Picture the face of the target that we want a binder to cover. A flexible N-terminal loop runs alongside a group of helices. Much of the surface is greasy, with leucine, phenylalanine and methionine side chains, and a few charged residues, both acidic and basic, sit among them. The target is the nuclear receptor domain-containing protein from the nematode *Ditylenchus dipsaci*, possibly just one domain of it. Nuclear receptors typically grip DNA through a small zinc-binding domain.

Target sequence: MHNLNSFKNVEEKPKYCLVCLQPTHCMHYNIPSCYGCKSSFRRIILSGRRFTCYSENLASFKHVLRCRACRFDRSILMGMNPLFLKLPEGTDIDAICAEIANRRHYLSKKYKDAKQIWMQVMGAETSAASS

The binder is a nanobody, a single antibody domain that reaches its target mostly through three loops, CDR1, CDR2 and CDR3.

Starting binder sequence: EVQLQASGGGFVQPGGSLRLSCAASGSTLRYLNVGWFRQAPGKEREFVSAISAGGEGTSYYADSVKGRFTISRDNSKNTVYLQMNSLRAEDTATYYCAPFTFVGDRIVTWYWGQGTQVTVSS

Predicted structure:
């Protein structure tokens, strides 16, 4: 069982996109995120295409901004959920959700459940509050 | 845009039962991890129970409610239920439901709707 005593509440919602760190007031696909990252995730899911990054680095903000593969993977790792997409009729939503869940599981192991990325987001919030 | 609405709270005597409902607006719960959390006056919010996404899913319970509470999902009604039996005074709290994600060894949720009050007293 995961350690469930360390949860966070709504008062601590980041004011930054969890994917690209741009300021946002919005939630898209279950996480605080900007319209650009919403659109990027949606396009890749709808296209059925998947991309590969040879230098793969989800913790690098600069890399994520310029790499479709890592932006998509960071969206998955930070919790974007394809259930919130409006998908064409006949789409196998179960297959898409299973694929994304499996990929999130893999990424969570590789990136220690997004711990470093989460700290990066919290650091951005601290900087914005001091401005 | 996603909202989860907790309801079904009330006043009950010790040993009594209540069933809470967590209904979604604008989304489908069948592929969400959904958790129940509670906050008593003067205390931090605490985990109560959760049900994972997927087919039947996996149910999780805090030690303090294990054996007394049962979580279930009815995807046709887009609702998660928490059946609370053998209620005790210490179960008095505002109860919230929310989707969540694991981050490290933590639960993370950003989505707190209104809660429903459960009061257990003689």
């Amino acid at each position: 069982m995961h350690n469930l005593n360390s949860f966070k509440n709504v008062e601590e919602k980041p004011k930054y996109c969890l994917v690209c760190l741009q300021p946002t007031h919005c939630m898209h696909y279950n996480i605080p995120s900007c319209y650009g990252c919403k659109s990027s995730f949606r396009r890749i899911i709808l296209s059925g295409r998947r991309f590969t990054c040879y230098s793969e680095n989800l913790a690098s903000f600069k890399h994520v901004l310029r790499c479709r593969a890592c932006r998509f993977d960071r969206s998955i790792l930070m919790g974007m959920n394809p259930l919130f997409l409006k998908l064409p009729e006949g789409t196998d939503i179960d297959a898409i959700c299973a694929e994304i869940a499996n990929r999130r599981h893999y990424l969570s192991k590789k990136y220690k459940d997004a711990k470093q990325i989460w700290m990066q987001v919290m650091g951005a919030e601290t900087s914005a509050a001091s401005s | 845009e996603v909202q989860l609405q907790a309801s079904g709270g009330g006043f009950v005597q010790p040993g009594g039962s209540l069933r809470l409902s967590c209904a979604a607006s604008g989304s489908t719960l069948r592929y969400l991890n959904v958790g129940w959390f509670r906050q008593a006056p003067g205390k931090e919010r605490e985990f109560v129970s959760a049900i994972s996404a997927g087919g039947e899913g996996t149910s999780y319970y805090a030690d303090s409610v294990k054996g007394r509470f049962t979580i279930s999902r009815d995807n046709s009604k887009n609702t998660v239920y928490l059946q609370m039996n053998s209620l005790r005074a210490e179960d008095t709290a505002t109860y919230y439901c929310a989707p969540f994600t694991f981050v490290g060894d933590r639960i993370v949720t950003w989505y707190w709707g209104q809660g429903t009050q459960v009061t257990v007293s003689s």

Residues are numbered sequentially along each chain. Structures and outcomes alike come from a computational model that scores predicted interfaces; nothing here is measured. The starting binder has no pose the model trusts, so at first we have no contacts to reason from. Each round tries replacements on the running best.

### Round 1: Pro99 and Thr101

We begin in CDR3 with P99T and T101Y. Together, these changes seem to hurt: predicted binding is plainly worse, and the running best stays as it is. P99T swaps a rigid residue for a flexible polar one, while T101Y adds a large aromatic ring. Neither version of the binder settles into a trustworthy pose, so the contacts cannot tell us why.

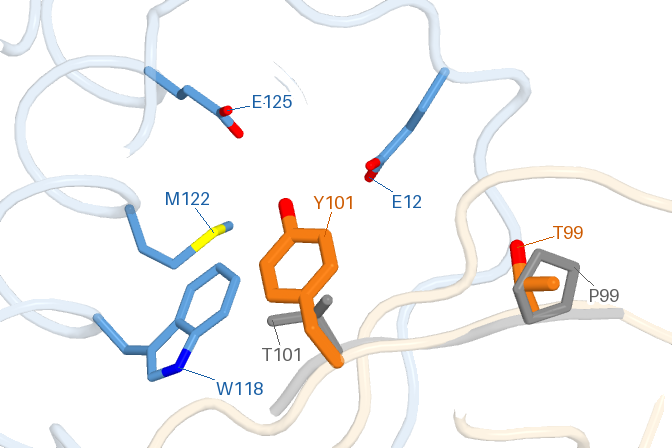
Close-up of P99T and T101Y, with the old side chains in gray, the new ones in orange, and target residues Glu12, Trp118, Met122 and Glu125 in blue. Dashes in these pictures mark polar contacts in a single prediction; the text counts only contacts that most of the models share.

### Round 2: Ser27, Gly104 and Thr109

Now S27W in CDR1, with G104R and T109Q in CDR3. Looking at the trio, the predicted binding verdict is unfavorable, again by a plain margin, and the running best is unchanged. All three side chains get bigger, and G104R also brings a positive charge. There is still no reliable pose before or after, so we cannot say which replacement matters.

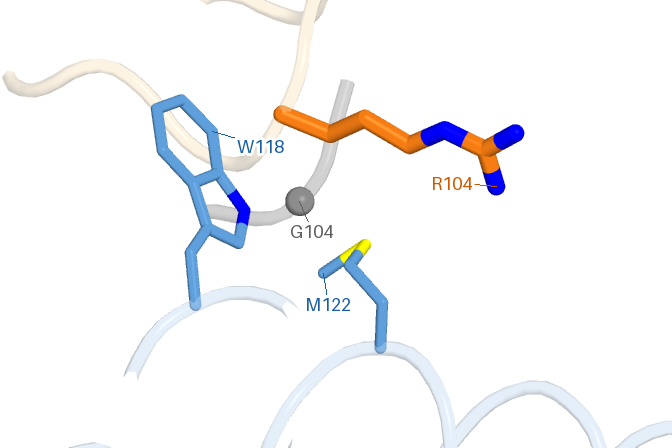
Close-up of G104R beside target residues Trp118 and Met122.

### Round 3: Tyr31, Leu32 and Trp110

Next come Y31G and L32F in CDR1, with W110L in CDR3. The annotation for this set: predicted affinity-reducing, plainly so, and the set is dropped. Y31G removes a whole aromatic side chain, L32F adds a ring, and W110L trades a very large side chain for a medium one. Without a dependable pose, the cause stays open.

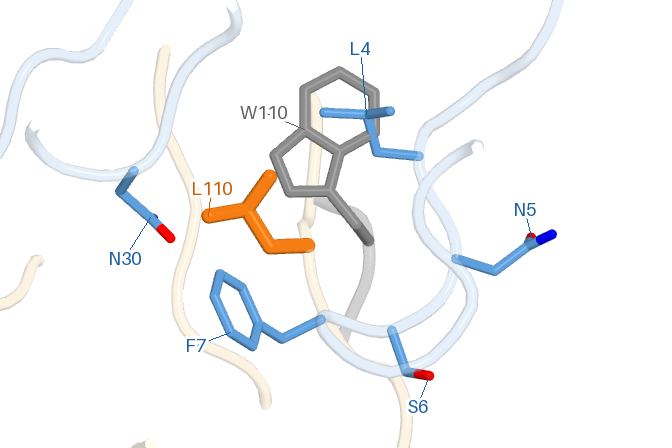
Close-up of W110L near target residues Leu4, Asn5, Ser6, Phe7 and Asn30.

### Round 4: Gly55 and Trp110

Here we try G55P in CDR2 and W110A in CDR3. According to the structural model, the pair increases binding to the target, and by a large step. It becomes the running best.

For the first time there is a pose to read. Ala110 rests against the target's Met27, while Pro55 has no steady contact yet. A small residue at 110 may simply fit where a bulky tryptophan did not, but the two replacements arrive together, so neither can claim the gain.

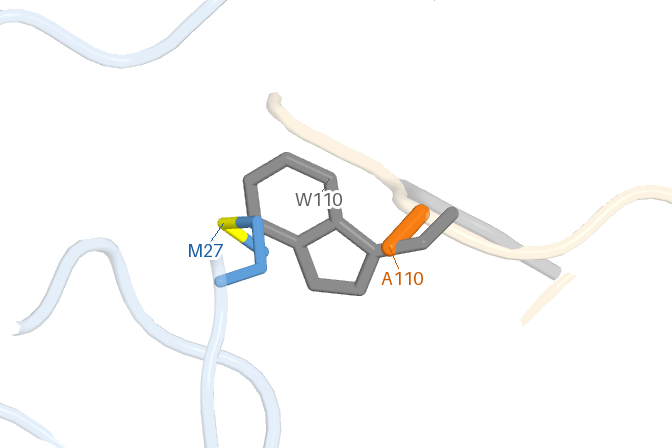
Close-up of W110A next to target residue Met27.

### Round 5: Leu29, Gly54 and Thr109

On that new background we place L29I in CDR1, G54L in CDR2 and T109A in CDR3. Versus the running best, this variant is probably the stronger binder, by a plain margin, so all three are carried forward.

The visible change is in CDR2. The backbone of Leu54 now hydrogen-bonds to the target's Arg104. Next door, Pro55 reaches Ala101 and His105, and Glu56 forms a salt bridge with Arg104, a natural match of opposite charges. Ile29 still has no steady contact, and Ala109 only grazes Val10, as the threonine did. One contact is lost, between the binder's Phe37 and the target's Phe7. The CDR2 contacts probably help, though the three replacements are not separated.

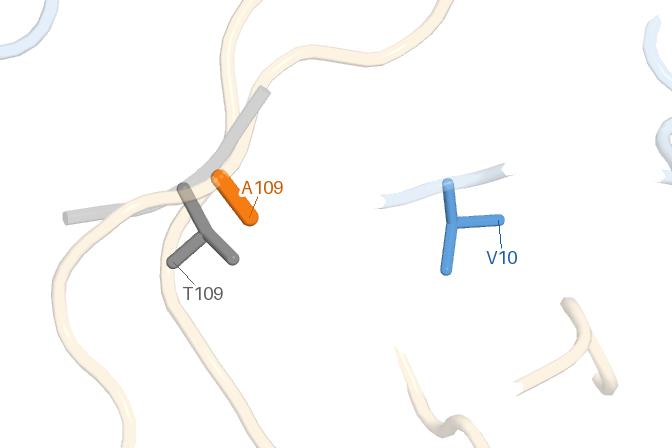
Close-up of T109A beside target residue Val10.

### Round 6: Arg30, Leu54 and Arg106

This round tests R30K in CDR1, L54S in CDR2 and R106V in CDR3. If we introduce them, what the model expects is much looser binding, and the running best holds.

Before the change, Arg30 pairs with the target's Asp94, and Arg106 pairs with Glu12 and Glu125 while also lying against Met122. Lys30 keeps the positive charge but not the contact. Val106 has no charge to offer and only brushes Asn3, Phe7 and Lys8. Ser54 keeps the backbone hydrogen bond to Arg104. The lost salt bridges are the likeliest reason for the drop.

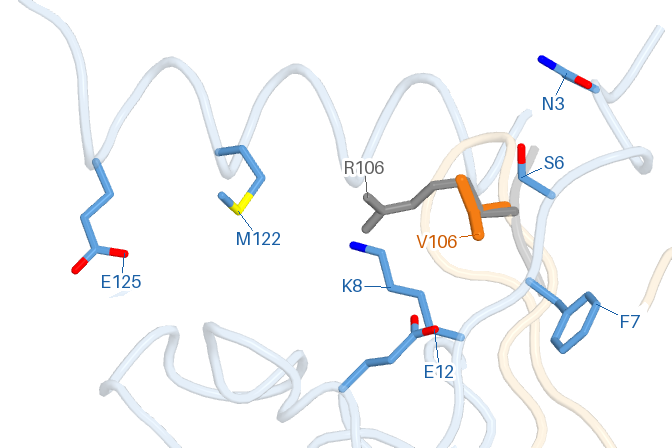
Close-up of R106V among target residues Asn3, Ser6, Phe7, Lys8, Glu12, Met122 and Glu125.

### Round 7: Phe102, Ala109 and Ala110

Three CDR3 replacements come next: F102L, A109S and A110Q. The combined change seems to hurt predicted binding, plainly rather than drastically, and it is not kept.

Phe102 starts out against the target's His2 and Leu4; Leu102 leans on Phe7 instead. A backbone hydrogen bond from the binder's Gly104 to His2 also disappears. Gln110 still touches Met27, and Ser109 makes only faint contacts. Losing the aromatic ring beside His2 may be part of the cost.

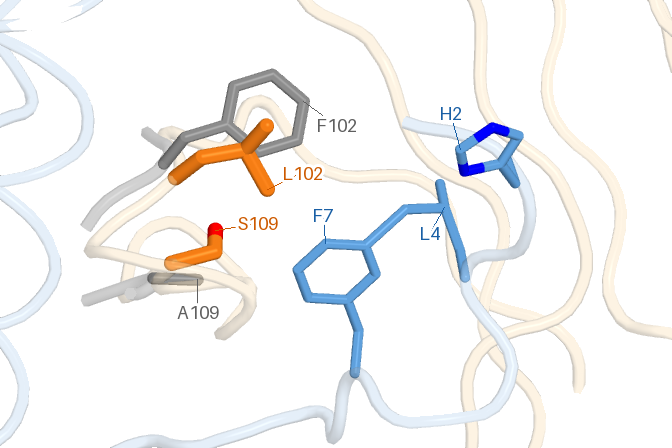
Close-up of F102L and A109S with target residues His2, Leu4 and Phe7.

### Round 8: Thr28, Pro55 and Val103

We now try T28N in CDR1, P55G in CDR2 and V103L in CDR3. Looking at these three, the predicted binding verdict is strongly unfavorable, and the running best stays.

Gly55 has no side chain with which to hold Ala101 and His105, and the neighboring CDR2 contacts with Arg104 and His105 go too. Asn28 loosens its hold on Leu83. Leu103 stays on Trp118 but gives up Leu18 and Pro32. Losing the CDR2 contacts is a plausible main cause, but the round does not isolate it.

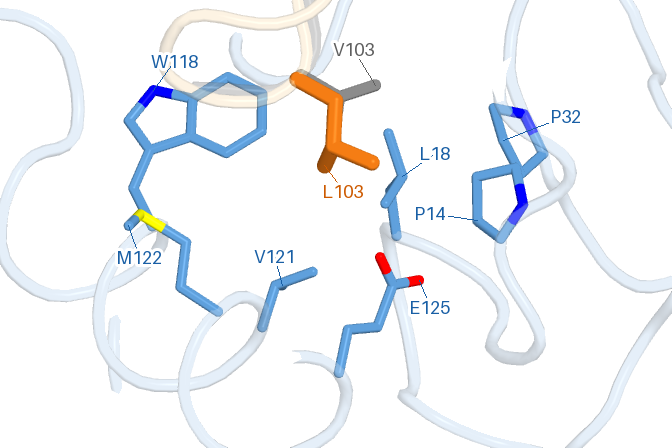
Close-up of V103L around target residues Pro14, Leu18, Pro32, Trp118, Val121, Met122 and Glu125.

### Round 9: Glu56 and Val103

Two replacements this time: E56G in CDR2 and V103F in CDR3. The annotation for the pair: predicted to be strongly affinity-reducing, so neither is adopted.

Glu56 had been holding Arg104 by charge and His105 by a hydrogen bond and packing. Gly56 does none of this. Phe103 keeps Leu18 and Trp118 and gains Met122, though it loses Pro32. The missing negative charge opposite Arg104 is the clearer suspect.

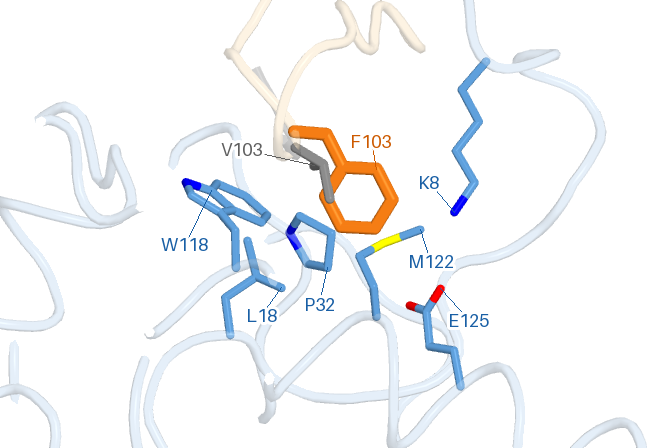
Close-up of V103F near target residues Lys8, Leu18, Pro32, Trp118, Met122 and Glu125.

### Round 10: Glu56, Asp105 and Tyr111

Here we have E56M in CDR2, with D105E and Y111N in CDR3. According to the structural model, this set decreases binding to the target, by a plain margin, and we leave it behind.

Met56 is uncharged; it loses Arg104 and only skims His105. Asn111 makes a much weaker contact with Phe84 than Tyr111 did, as a small polar group might. Position 105 touches the target only lightly either way. The charge lost at 56 probably counts, though Y111N may share the blame.

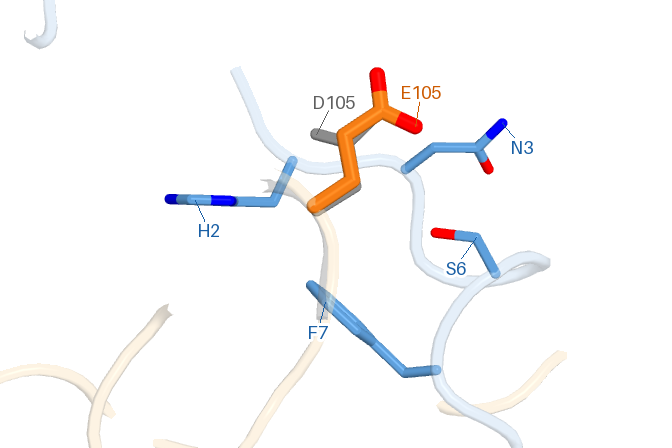
Close-up of D105E beside target residues His2, Asn3, Ser6 and Phe7.

### Round 11: Glu56, Phe102 and Arg106

The replacements are E56W in CDR2, with F102T and R106A in CDR3. Versus the running best, this variant is probably the weaker binder, by a wide margin, and it is set aside.

The whole pose shifts. Trp56 loses Arg104 and His105, Thr102 leaves His2 and Leu4 for Met1, and Ala106 gives up both acidic partners, Glu12 and Glu125. Tyr31 gains a contact with Asp94 but leaves Ala98 and Ala101. Removing two charged anchors at once likely explains much of the fall.

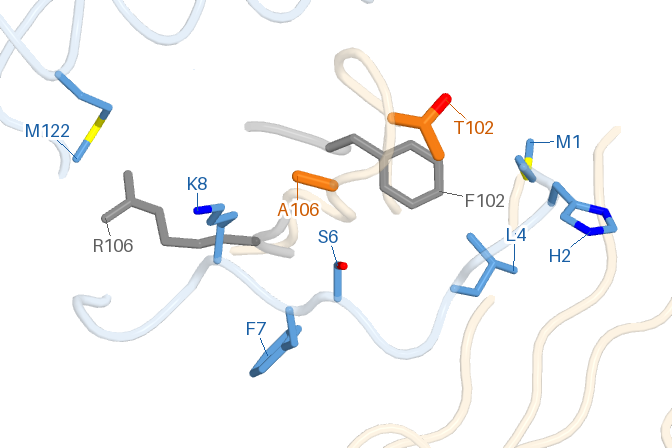
Close-up of F102T and R106A with target residues Met1, His2, Leu4, Ser6, Phe7, Lys8 and Met122.

### Round 12: Ser27, Pro55 and Glu56

We test S27T in CDR1 with P55L and E56Q in CDR2. If we introduce them, what the model foresees is far looser binding, and the running best remains.

Gln56 is about the size of glutamate but neutral, and it makes no steady contact. Leu55 is greasy like proline, yet it also lets go of Ala101 and His105. Position 27 touches only faintly before and after. The lost charge fits the result, but P55L changes at the same time.

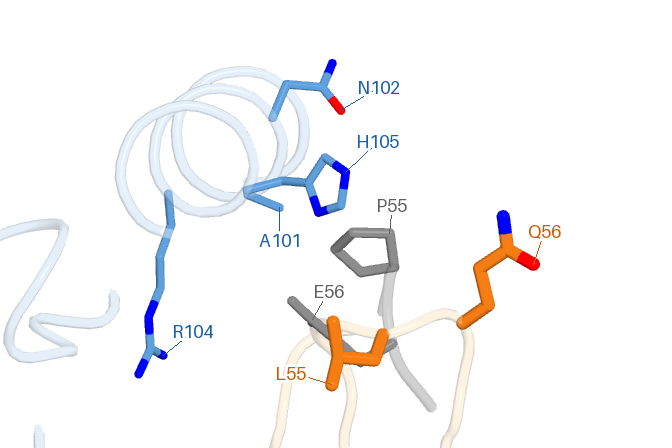
Close-up of P55L and E56Q near target residues Ala101, Asn102, Arg104 and His105.

### Round 13: Tyr31 and Val103

Now Y31F in CDR1 and V103P in CDR3. The pair seems to hurt predicted binding badly, and it goes no further.

Phe31 keeps every listed contact of Tyr31: the backbone hydrogen bond to Asn81, and packing on Cys97, Ala98 and Ala101. Pro103 keeps Trp118 but loses Leu18 and Pro32, and contacts of Glu56 and Gly104 vanish as well. The poorer fit at 103 may contribute, but these contacts do not fully account for so large a drop.

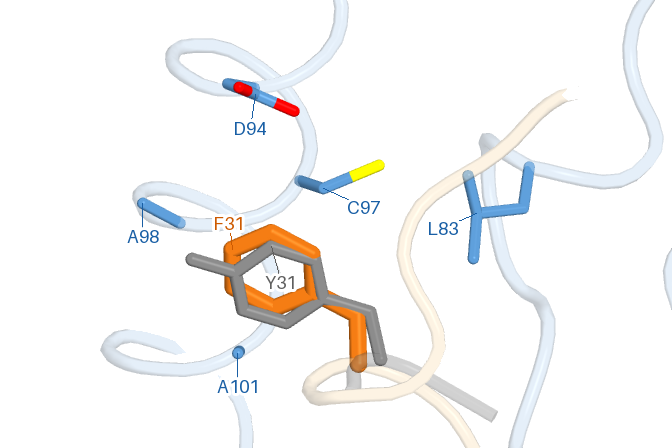
Close-up of Y31F with target residues Leu83, Asp94, Cys97, Ala98 and Ala101.

### Round 14: Pro99, Phe100 and Ala109

This CDR3 set is P99N, F100R and A109S. Looking at it, the predicted binding verdict is heavily unfavorable, and the running best is untouched.

In the running best, Pro99 sits against Phe84, and the backbone of Phe100 hydrogen-bonds to Asn30. With the replacements, the model no longer offers a pose we can trust, so no new contacts can be read. Putting polar and charged groups in place of greasy ones may unsettle the loop, but that is only an inference.

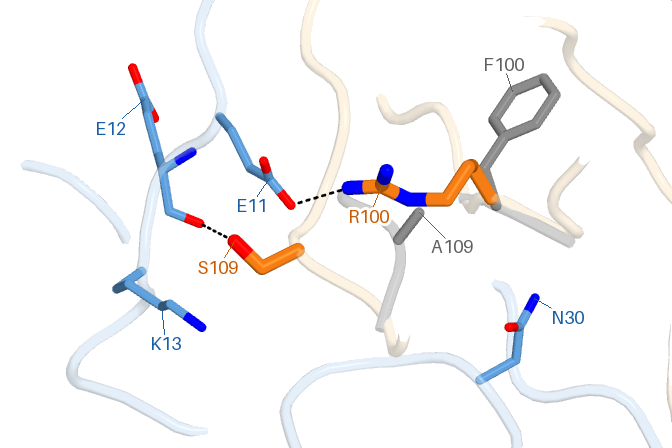
Close-up of F100R and A109S around target residues Glu11, Glu12, Lys13 and Asn30.

### Round 15: Thr28, Phe102 and Tyr111

We try T28I in CDR1, with F102W and Y111I in CDR3. The annotation for this trio: predicted affinity-enhancing, by a plain step. It becomes the running best.

Trp102 stays on His2 and Leu4 and adds a hydrogen bond to His2. Ile28 keeps Leu83 and extends to Asp94, while Ile111 holds Phe84 as the tyrosine did. Tyr31 also picks up Leu83 and a hydrogen bond to Asp94. Larger greasy or aromatic surface at 28 and 102 probably helps, though the shares are unknown.

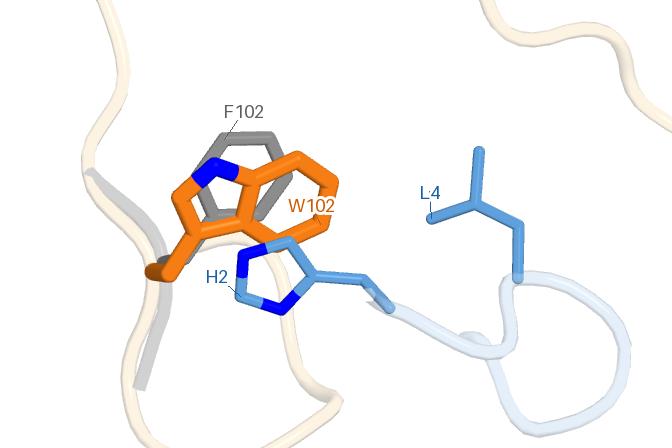
Close-up of F102W beside target residues His2 and Leu4.

### Round 16: Ile28, Trp102 and Val108

On the updated design we place I28T in CDR1, with W102L and V108L in CDR3. According to the structural model, the set decreases binding to the target, plainly, and the running best stands.

Thr28 loses Asp94, and Tyr31 drops its hydrogen bond there. Leu102 shifts to Leu4 and Phe7, giving up His2. Leu108 actually touches more than Val108 did, adding Glu11, Glu12 and Pro32 to Met27, so a longer contact list does not guarantee a better prediction. Losing the aromatic partner of His2 is a reasonable suspect.

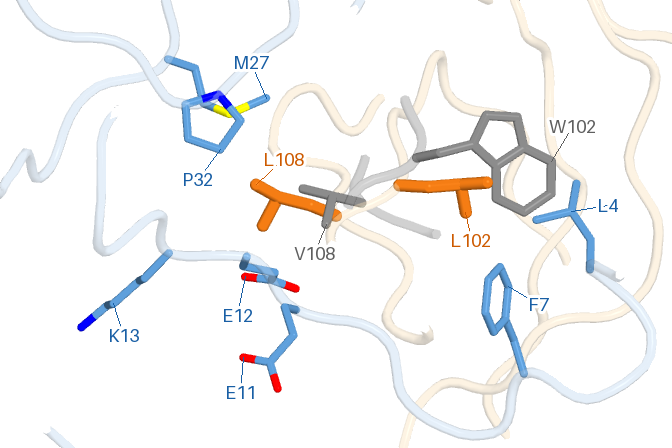
Close-up of W102L and V108L with target residues Leu4, Phe7, Glu11, Glu12, Lys13, Met27 and Pro32.

### What this target wants

The overall best is the design from Round 15. It carries T28I, L29I, G54L, G55P, F102W, T109A, W110A and Y111I, and its predicted binding is far better than the start's.

Final binder sequence: EVQLQASGGGFVQPGGSLRLSCAASGSIIRYLNVGWFRQAPGKEREFVSAISALPEGTSYYADSVKGRFTISRDNSKNTVYLQMNSLRAEDTATYYCAPFTWVGDRIVAAIWGQGTQVTVSS

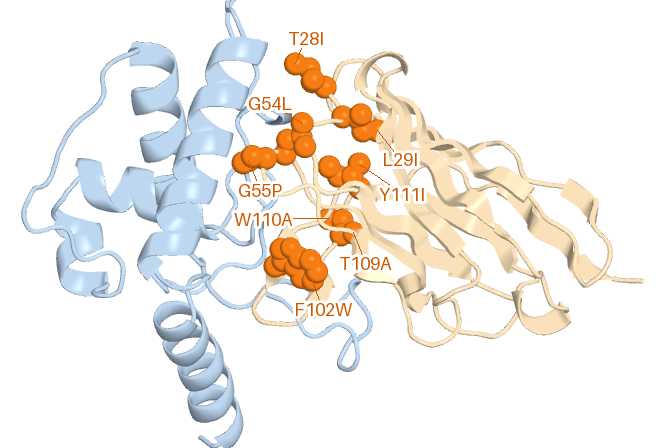
The whole final complex, with the target in pale blue, the binder in pale orange, and the side chains that differ from the start shown as orange spheres.

The predictions favor charges placed opposite their partners. Glu56 faces Arg104, and glycine, methionine, tryptophan and glutamine there all appear in losing rounds. Arg30 faces Asp94, and Arg106 faces Glu12 and Glu125; lysine at 30, and valine or alanine at 106, lose those contacts. Other replacements came along each time, so the pattern is suggestive rather than proven.

Between the charges, the target favors greasy side chains that fit. Position 102 wants an aromatic residue against His2 and Leu4, with tryptophan in the best design; leucine and threonine sit in weaker ones. Val103 fits among Leu18, Pro32 and Trp118, and leucine, phenylalanine and proline all come with losses, so neither more bulk nor more rigidity pays there. Pro55 suits Ala101 and His105 once CDR2 is engaged. Isoleucine works at 28 and 111, where asparagine contacts the target more weakly, and alanine at 110 is the version that accompanies the first credible pose.

What to avoid, then, is neutralizing a paired charge, trimming the aromatic at 102, or forcing a different shape into position 103. All of this is what the model favors; whether any of these designs truly binds is still unknown.